# Side-chain changes in a minibinder against a Microbacterium excisionase family protein

A helical tryptophan was the most distinctive residue of the site on the target, an excisionase family DNA binding protein from Microbacterium. A 94-residue minibinder against this site was varied one change at a time, and each variant was compared with the baseline, the best design up to that point. All structures and binding effects were computed rather than measured, and they may be mistaken.

Target sequence: MTRTAIGEVLPDILFVPEVAERLRRSVDSVRWLINTKQLKAAKLGGRVCVRSSDLEKFIEDAFAEAS

Starting binder sequence: PTLKERLDEFMAMVRELAAQEEGLPPGPRAMDDAEVRRILSMSKARAKRLLSTMLEGPLESLESDDEDQRRFMIRMMLVNGPIFMEVIRRVEAQ

Predicted starting complex, target first:
Amino acid sequence: MTRTAIGEVLPDILFVPEVAERLRRSVDSVRWLINTKQLKAAKLGGRVCVRSSDLEKFIEDAFAEAS
Amino acid sequence: PTLKERLDEFMAMVRELAAQEEGLPPGPRAMDDAEVRRILSMSKARAKRLLSTMLEGPLESLESDDEDQRRFMIRMMLVNGPIFMEVIRRVEAQ
């Protein structure tokens, strides 16, 4: 269960457009992160998706590298 | 074959396929300066392992039966492929 900045519970699975919105990146950039193994993803019903926990870890790892 | 040799061959294929595709827009640059600096700050061995891992998907995508995936990867490699090549060259020179 992942909380948003406004306290909402995120769904367990996010699709690429939702990931792009959260990272404030283009869809192409998110697909790149997935294809280069920087962001863990899977296919669900033919659509690429990302576990919200894996997205949060990606974000946390980015902040951990900040000085 | 070395990572550089594999990428050189696939970049030649990318350019050839892109020439066959009309109006294929380049994708965005995804390997920004910060990511390039991070890779170049690693040990040579670690940087080579990371770069090899990062390129697995792109290399597979050029041979995919999924037309959207192939076109996506061609678009991205037209911009990001040259950056990969330069980063690999610099890592190998360490």

In the starting model, target Trp32 was surrounded by Ala30 and Met31 from a binder loop and by Met76, Met77, Asn80 and Phe84 from binder helix 4. That helix also met target Asp28, Arg31 and Asn35. Binder helix 3 lay against target Thr36 and Lys37, and helix 2 reached target Gln38.

## 1. Gln69Leu

Gln69Leu, in binder helix 4, left predicted affinity about the same. The glutamine had hydrogen-bonded to target Arg31 and Asn35, whereas leucine, which has no polar side-chain group, only grazed them. Binder Arg38 gained a contact with target Glu65. The hydrogen bonds apparently gave little net benefit, and the baseline was kept.

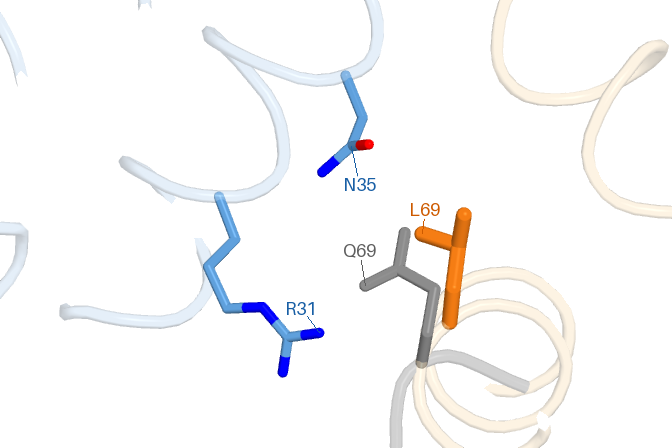
Gln69Leu beside target Arg31 and Asn35, with the old side chain in gray, the new one in orange and target residues in blue. Here and below, any dashes link polar atoms that lie close in one sampled model; the text follows the consensus of the predictions, so the two can differ.

## 2. Phe72Tyr

The Phe72Tyr variant was a poorer predicted binder and was set aside. The helix 4 phenylalanine had rested against target Asp28 and Arg31. Tyrosine stayed on Arg31 and hydrogen-bonded to Asp28, but the salt bridges from binder Asp68 and Arg75 to those residues disappeared. Their loss may have outweighed the gains, which included a bridge from binder Asp32 to target Arg25.

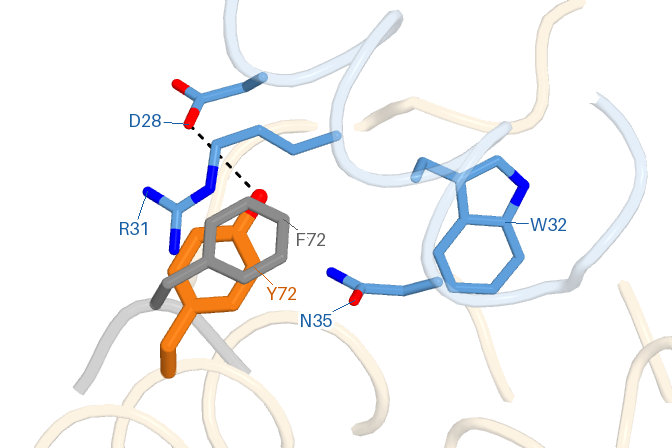
Phe72Tyr with target Asp28, Arg31, Trp32 and Asn35.

## 3. Asp8Glu

Asp8Glu made no appreciable difference to predicted binding and was not retained. Neither side chain at this helix 1 position had a lasting contact with the target, and the change preserved the negative charge.

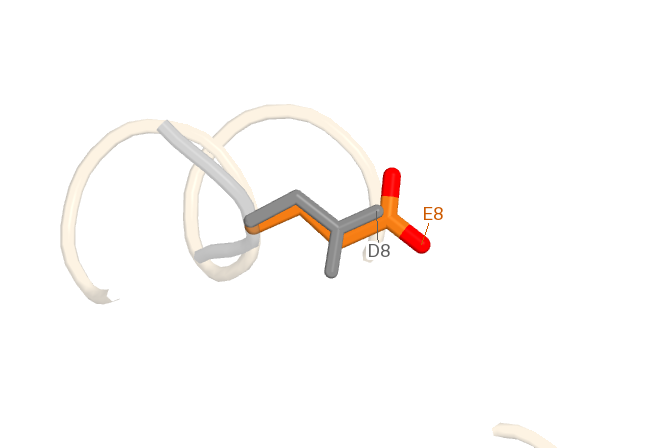
Asp8Glu, with no target residue near enough to be drawn.

## 4. Gly57Met

With Gly57Met, predicted affinity fell sharply. The glycine, in binder helix 3, had lightly touched target Asn35, and the variant could not be placed on the target with confidence. A side chain here may have disturbed the close approach of the helix, although no reliable contacts were available to confirm this. Glycine was kept.

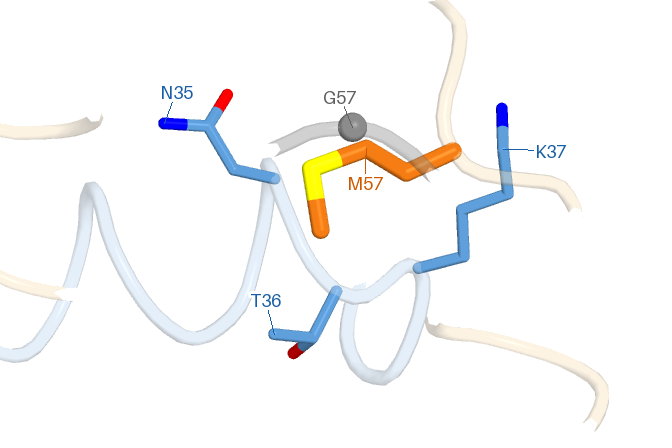
Gly57Met with target Asn35, Thr36 and Lys37.

## 5. Met77Glu

The Met77Glu variant was predicted to bind far more weakly and was dropped. Methionine had formed part of the helix 4 surface against target Trp32, and with glutamate no dependable binding arrangement emerged. A likely reason was the cost of stripping water from a carboxylate to place it against a largely nonpolar ring.

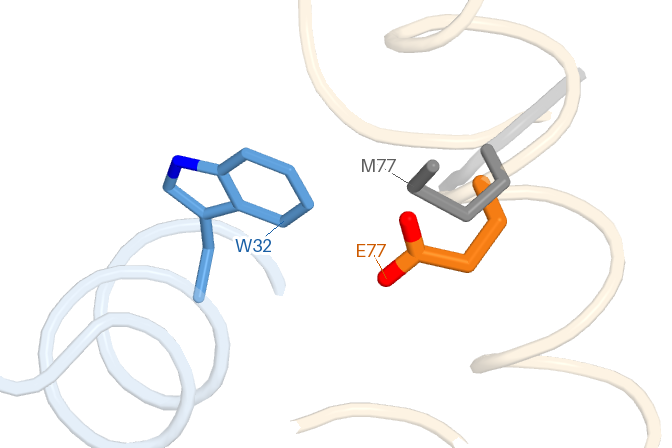
Met77Glu beside target Trp32, with the variant laid onto the baseline's pose.

## 6. Phe72Gln

Predicted affinity fell with Phe72Gln, so the baseline stood. Glutamine did not sustain the ring's contacts with target Asp28 and Arg31, and the binder shifted. New contacts formed, including a hydrogen bond from binder Glu35 to target Trp32, but binder Thr53, Asp68 and Gln69 lost interactions with target Lys37, Arg31 and Asn35, respectively. The ring seemed to help seat helix 4.

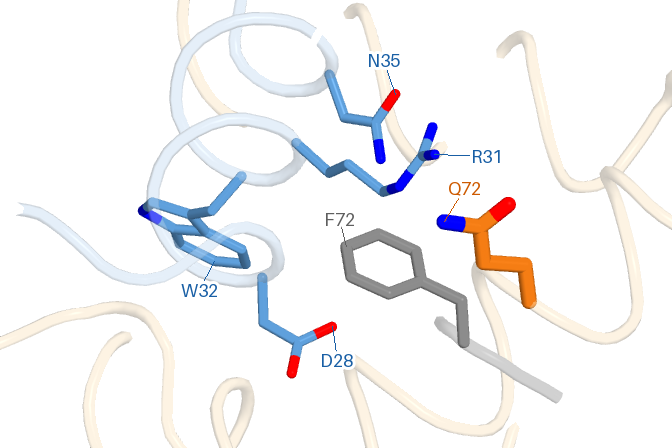
Phe72Gln with target Asp28, Arg31, Trp32 and Asn35.

## 7. Met77Phe

The Met77Phe variant was predicted to bind about as tightly as the baseline, which remained in place. Phenylalanine lay against target Trp32 as methionine had, and binder Met54 added a contact with target Gln38. Taken with the glutamate result, this suggested that position 77 needed hydrophobic character more than one particular shape.

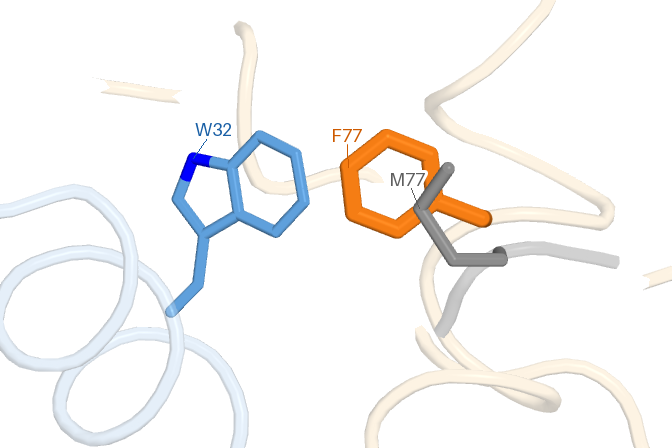
Met77Phe next to target Trp32.

## 8. Met76His

Met76His, in helix 4, gave a poorer predicted binder and was not carried forward. Histidine preserved the contact with target Trp32 and also reached target Asp28, which lost its salt bridge to binder Arg75. Contacts were gained at target Lys37 and Gln38, but they apparently could not offset the lost bridge or a more polar neighbor for the tryptophan.

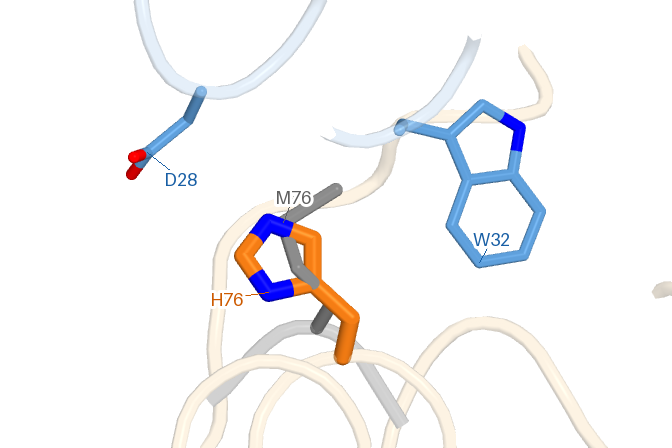
Met76His with target Asp28 and Trp32.

## 9. Pro28Glu

Predicted affinity rose with Pro28Glu, and this variant became the baseline. The binder's loop proline had leaned on target Asp28. Glutamate instead hydrogen-bonded to target Ser26, although it brought its negative charge close to that aspartate. Elsewhere, binder Glu60 formed a salt bridge with target Lys37, binder Ser61 hydrogen-bonded to target Asn35, and binder Arg38 met target Glu65. Together these gains presumably outweighed the repulsion.

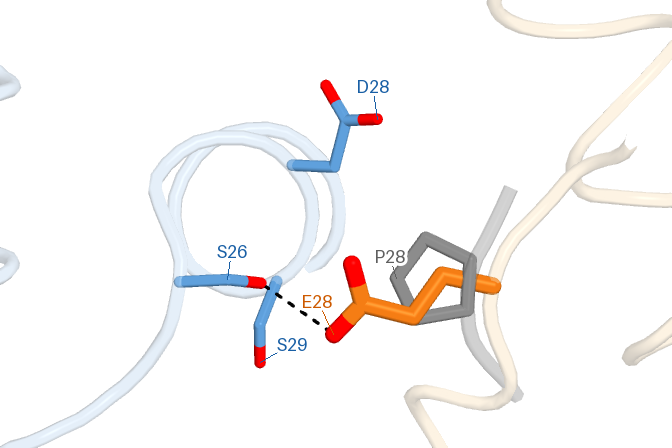
Pro28Glu with target Ser26, Asp28 and Ser29.

## 10. Met13Lys

Met13Lys left predicted binding essentially unchanged and was not adopted. Although it introduced a positive charge into helix 1, neither the methionine nor the lysine engaged the target consistently.

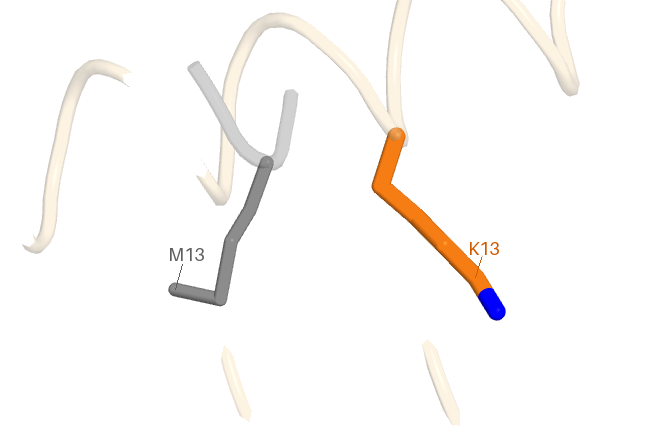
Met13Lys, with no target residue close enough to appear.

## 11. Asn80Leu

The Asn80Leu variant was a far poorer predicted binder and was discarded. The helix 4 asparagine had sat against target Trp32, and leucine left the model without a trustworthy placement of the binder. Because the two side chains are similar in size, the polarity or flat shape of the amide may have mattered. Greater hydrophobicity around the tryptophan was thus not automatically favorable.

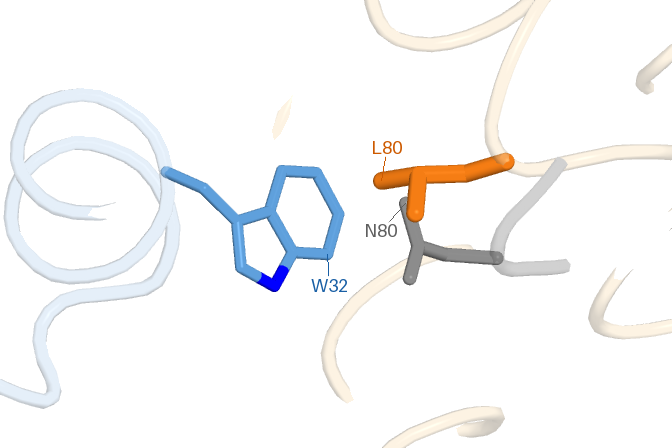
Asn80Leu beside target Trp32.

## 12. Met31Phe

With Met31Phe, predicted affinity held level, and methionine was retained. Both side chains reached from the binder loop to target Trp32. Binder Ala30 gained a contact with target Ser29, while binder Phe72 lost one with target Asn35. Like position 77, this position appeared to accept either a flexible or an aromatic nonpolar group.

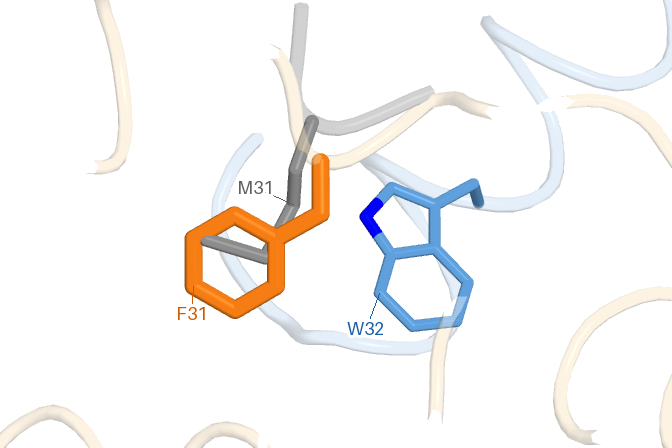
Met31Phe next to target Trp32.

## 13. Met54Thr

The Met54Thr variant was predicted to bind more weakly and was not kept. From helix 3, methionine had spanned target Thr36 and Gln38, whereas the shorter threonine reached only Thr36. Binder Arg46 also lost its salt bridge to target Glu65, and binder Met31 and Phe72 lost contact with target Trp32 and Asn35, respectively. Methionine's reach probably helped hold the wider interface together.

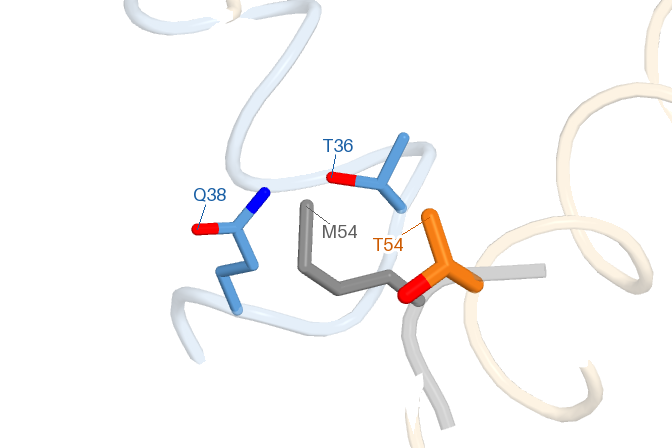
Met54Thr with target Thr36 and Gln38.

## 14. Ser41Tyr

Ser41Tyr, in helix 2, had little effect on predicted affinity, and the baseline stayed as it was. Serine had only brushed target Glu65, and the much larger tyrosine found no stable partner on the target.

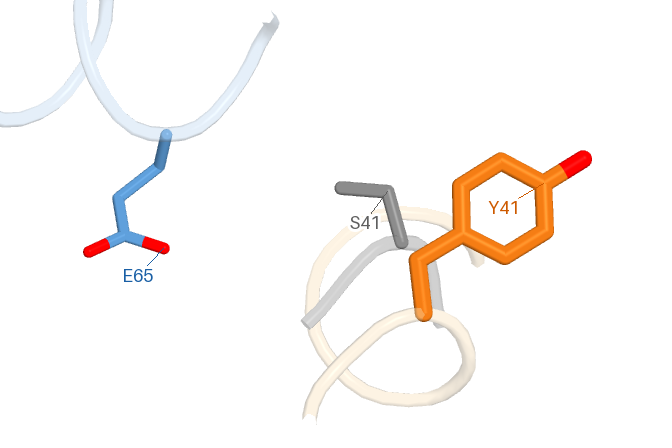
Ser41Tyr near target Glu65.

## 15. Glu28Ala

Glu28Ala lowered predicted affinity, so the binder kept its loop glutamate. Alanine made only glancing contact with target Ser26 and Asp28, removing both the hydrogen bond to the serine and the like-charge approach to the aspartate. This supported the inference that the bond was worth more than the repulsion cost.

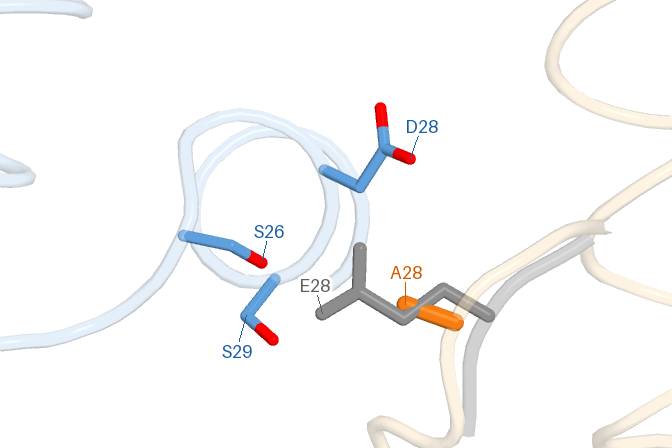
Glu28Ala with target Ser26, Asp28 and Ser29.

## 16. Phe72Glu

Phe72Glu produced a much poorer predicted binder, which was rejected. Glutamate exchanged the ring's contacts with target Asp28, Arg31 and Asn35 for a salt bridge to Arg31. That arginine lost its bonds to binder Asp68 and Gln69, and target Asn35 lost its bond to binder Ser61. Tyrosine, glutamine and glutamate had all fared worse than phenylalanine, suggesting that a wholly nonpolar ring suited this spot despite its charged surroundings.

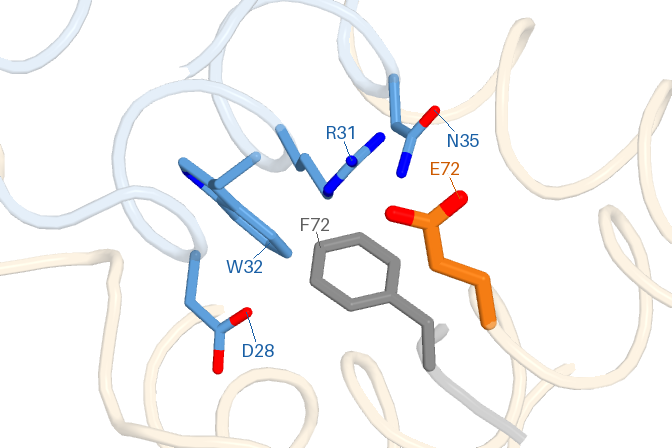
Phe72Glu with target Asp28, Arg31, Trp32 and Asn35.

## 17. Gly57Trp

The Gly57Trp variant was predicted to bind more weakly, and glycine stayed. Where glycine had skimmed target Asn35 and Lys37, the new ring lay against target Trp32, Asn35 and Thr36, with a hydrogen bond to Asn35. However, binder Glu60 lost its bridge to target Lys37, and binder Ser61 and Phe72 lost their interactions with target Asn35. Filling this space seemed to displace useful neighbors, though size alone could not explain why methionine had caused the larger drop.

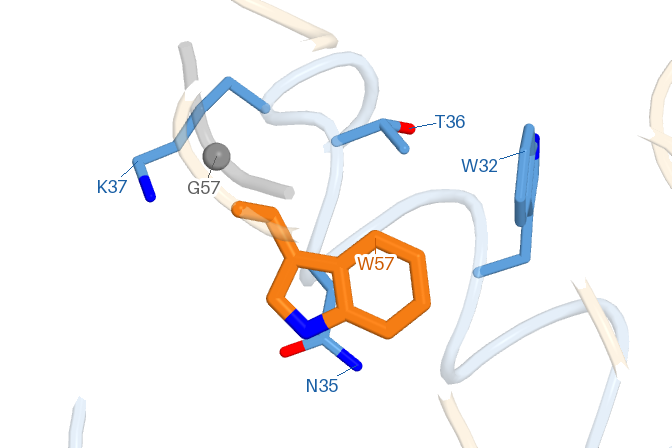
Gly57Trp with target Trp32, Asn35, Thr36 and Lys37.

## 18. Pro58Val

The Pro58Val variant was predicted to bind more tightly and became the baseline. Proline had rested on target Thr36, while valine scarcely reached target Asn35 and Thr36. Binder Phe72 gained a contact with target Trp32, but binder Ser61 and Met73 lost interactions with target Asn35, as did binder Gln69 with target Arg31. These contacts did not clearly explain the gain. Proline lacks the backbone amide hydrogen used in helical bonding, so replacing it may have relaxed helix 3.

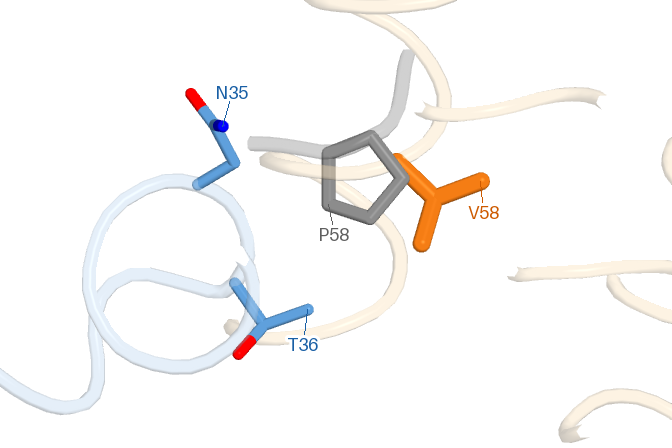
Pro58Val with target Asn35 and Thr36.

## 19. Asp66Glu

Predicted affinity was about the same with Asp66Glu, and the change was not retained. The loop aspartate had made no persistent target contact, whereas the longer glutamate formed a salt bridge with target Lys43. Binder Gln69 regained its hydrogen bond to target Arg31, but binder Arg75 came close to that like-charged residue, and binder Arg38 left target Ala62. The gains and losses may have canceled.

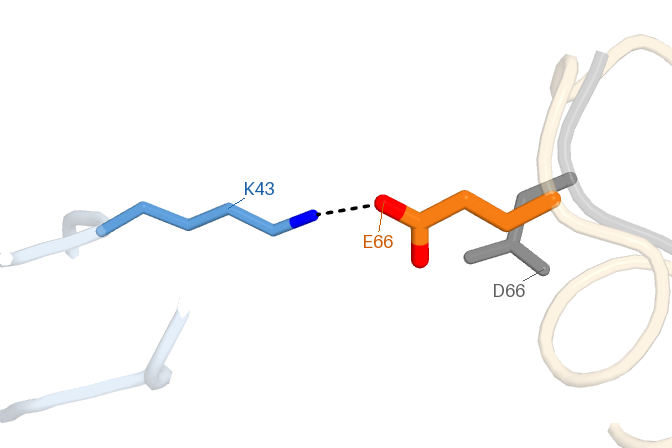
Asp66Glu beside target Lys43.

## The final design and what the target favored

The best design carried Pro28Glu and Pro58Val. It was a far better predicted binder than the starting design, and its interface was modelled with confidence.

Final binder sequence: PTLKERLDEFMAMVRELAAQEEGLPPGERAMDDAEVRRILSMSKARAKRLLSTMLEGVLESLESDDEDQRRFMIRMMLVNGPIFMEVIRRVEAQ

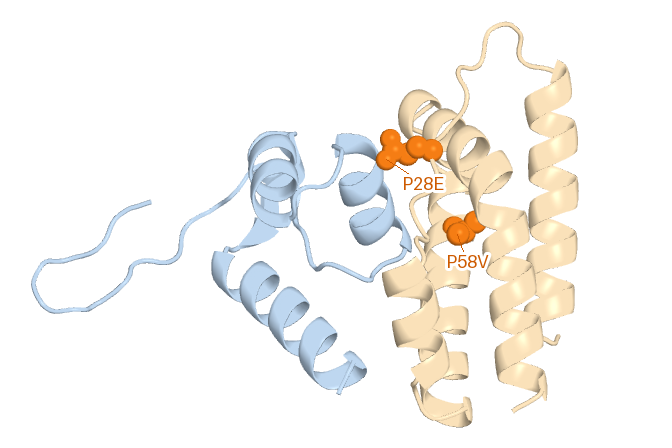
The final complex, with the target in pale blue, the binder in pale orange and the side chains that differ from the start as orange spheres.

The predictions favored a mostly nonpolar enclosure for target Trp32, formed by binder Ala30, Met31, Phe72, Met73, Met76, Met77, Asn80 and Phe84. Methionine and phenylalanine served about equally at positions 31 and 77. Phenylalanine was preferred at 72, methionine over histidine at 76, and asparagine strongly over leucine at 80. On binder helix 3, the models favored a long methionine at 54 across target Thr36 and Gln38, glycine at 57 and valine rather than proline at 58.

Around this core, they favored glutamate at binder position 28, within hydrogen-bonding reach of target Ser26. Binder Asp68 and Arg75 paired with target Arg31 and Asp28, and losing either bridge accompanied weaker predicted binding, although neither binder residue was changed directly. Further bridges joined binder Asp32, Arg46 and Glu60 to target Arg25, Glu65 and Lys37, respectively. The changes tried at binder positions 8, 13, 41, 66 and 69 mattered little. The predictions argued against added polarity or charge at 72, 76 and 77, bulk at 57, leucine at 80, and short side chains at 28 and 54.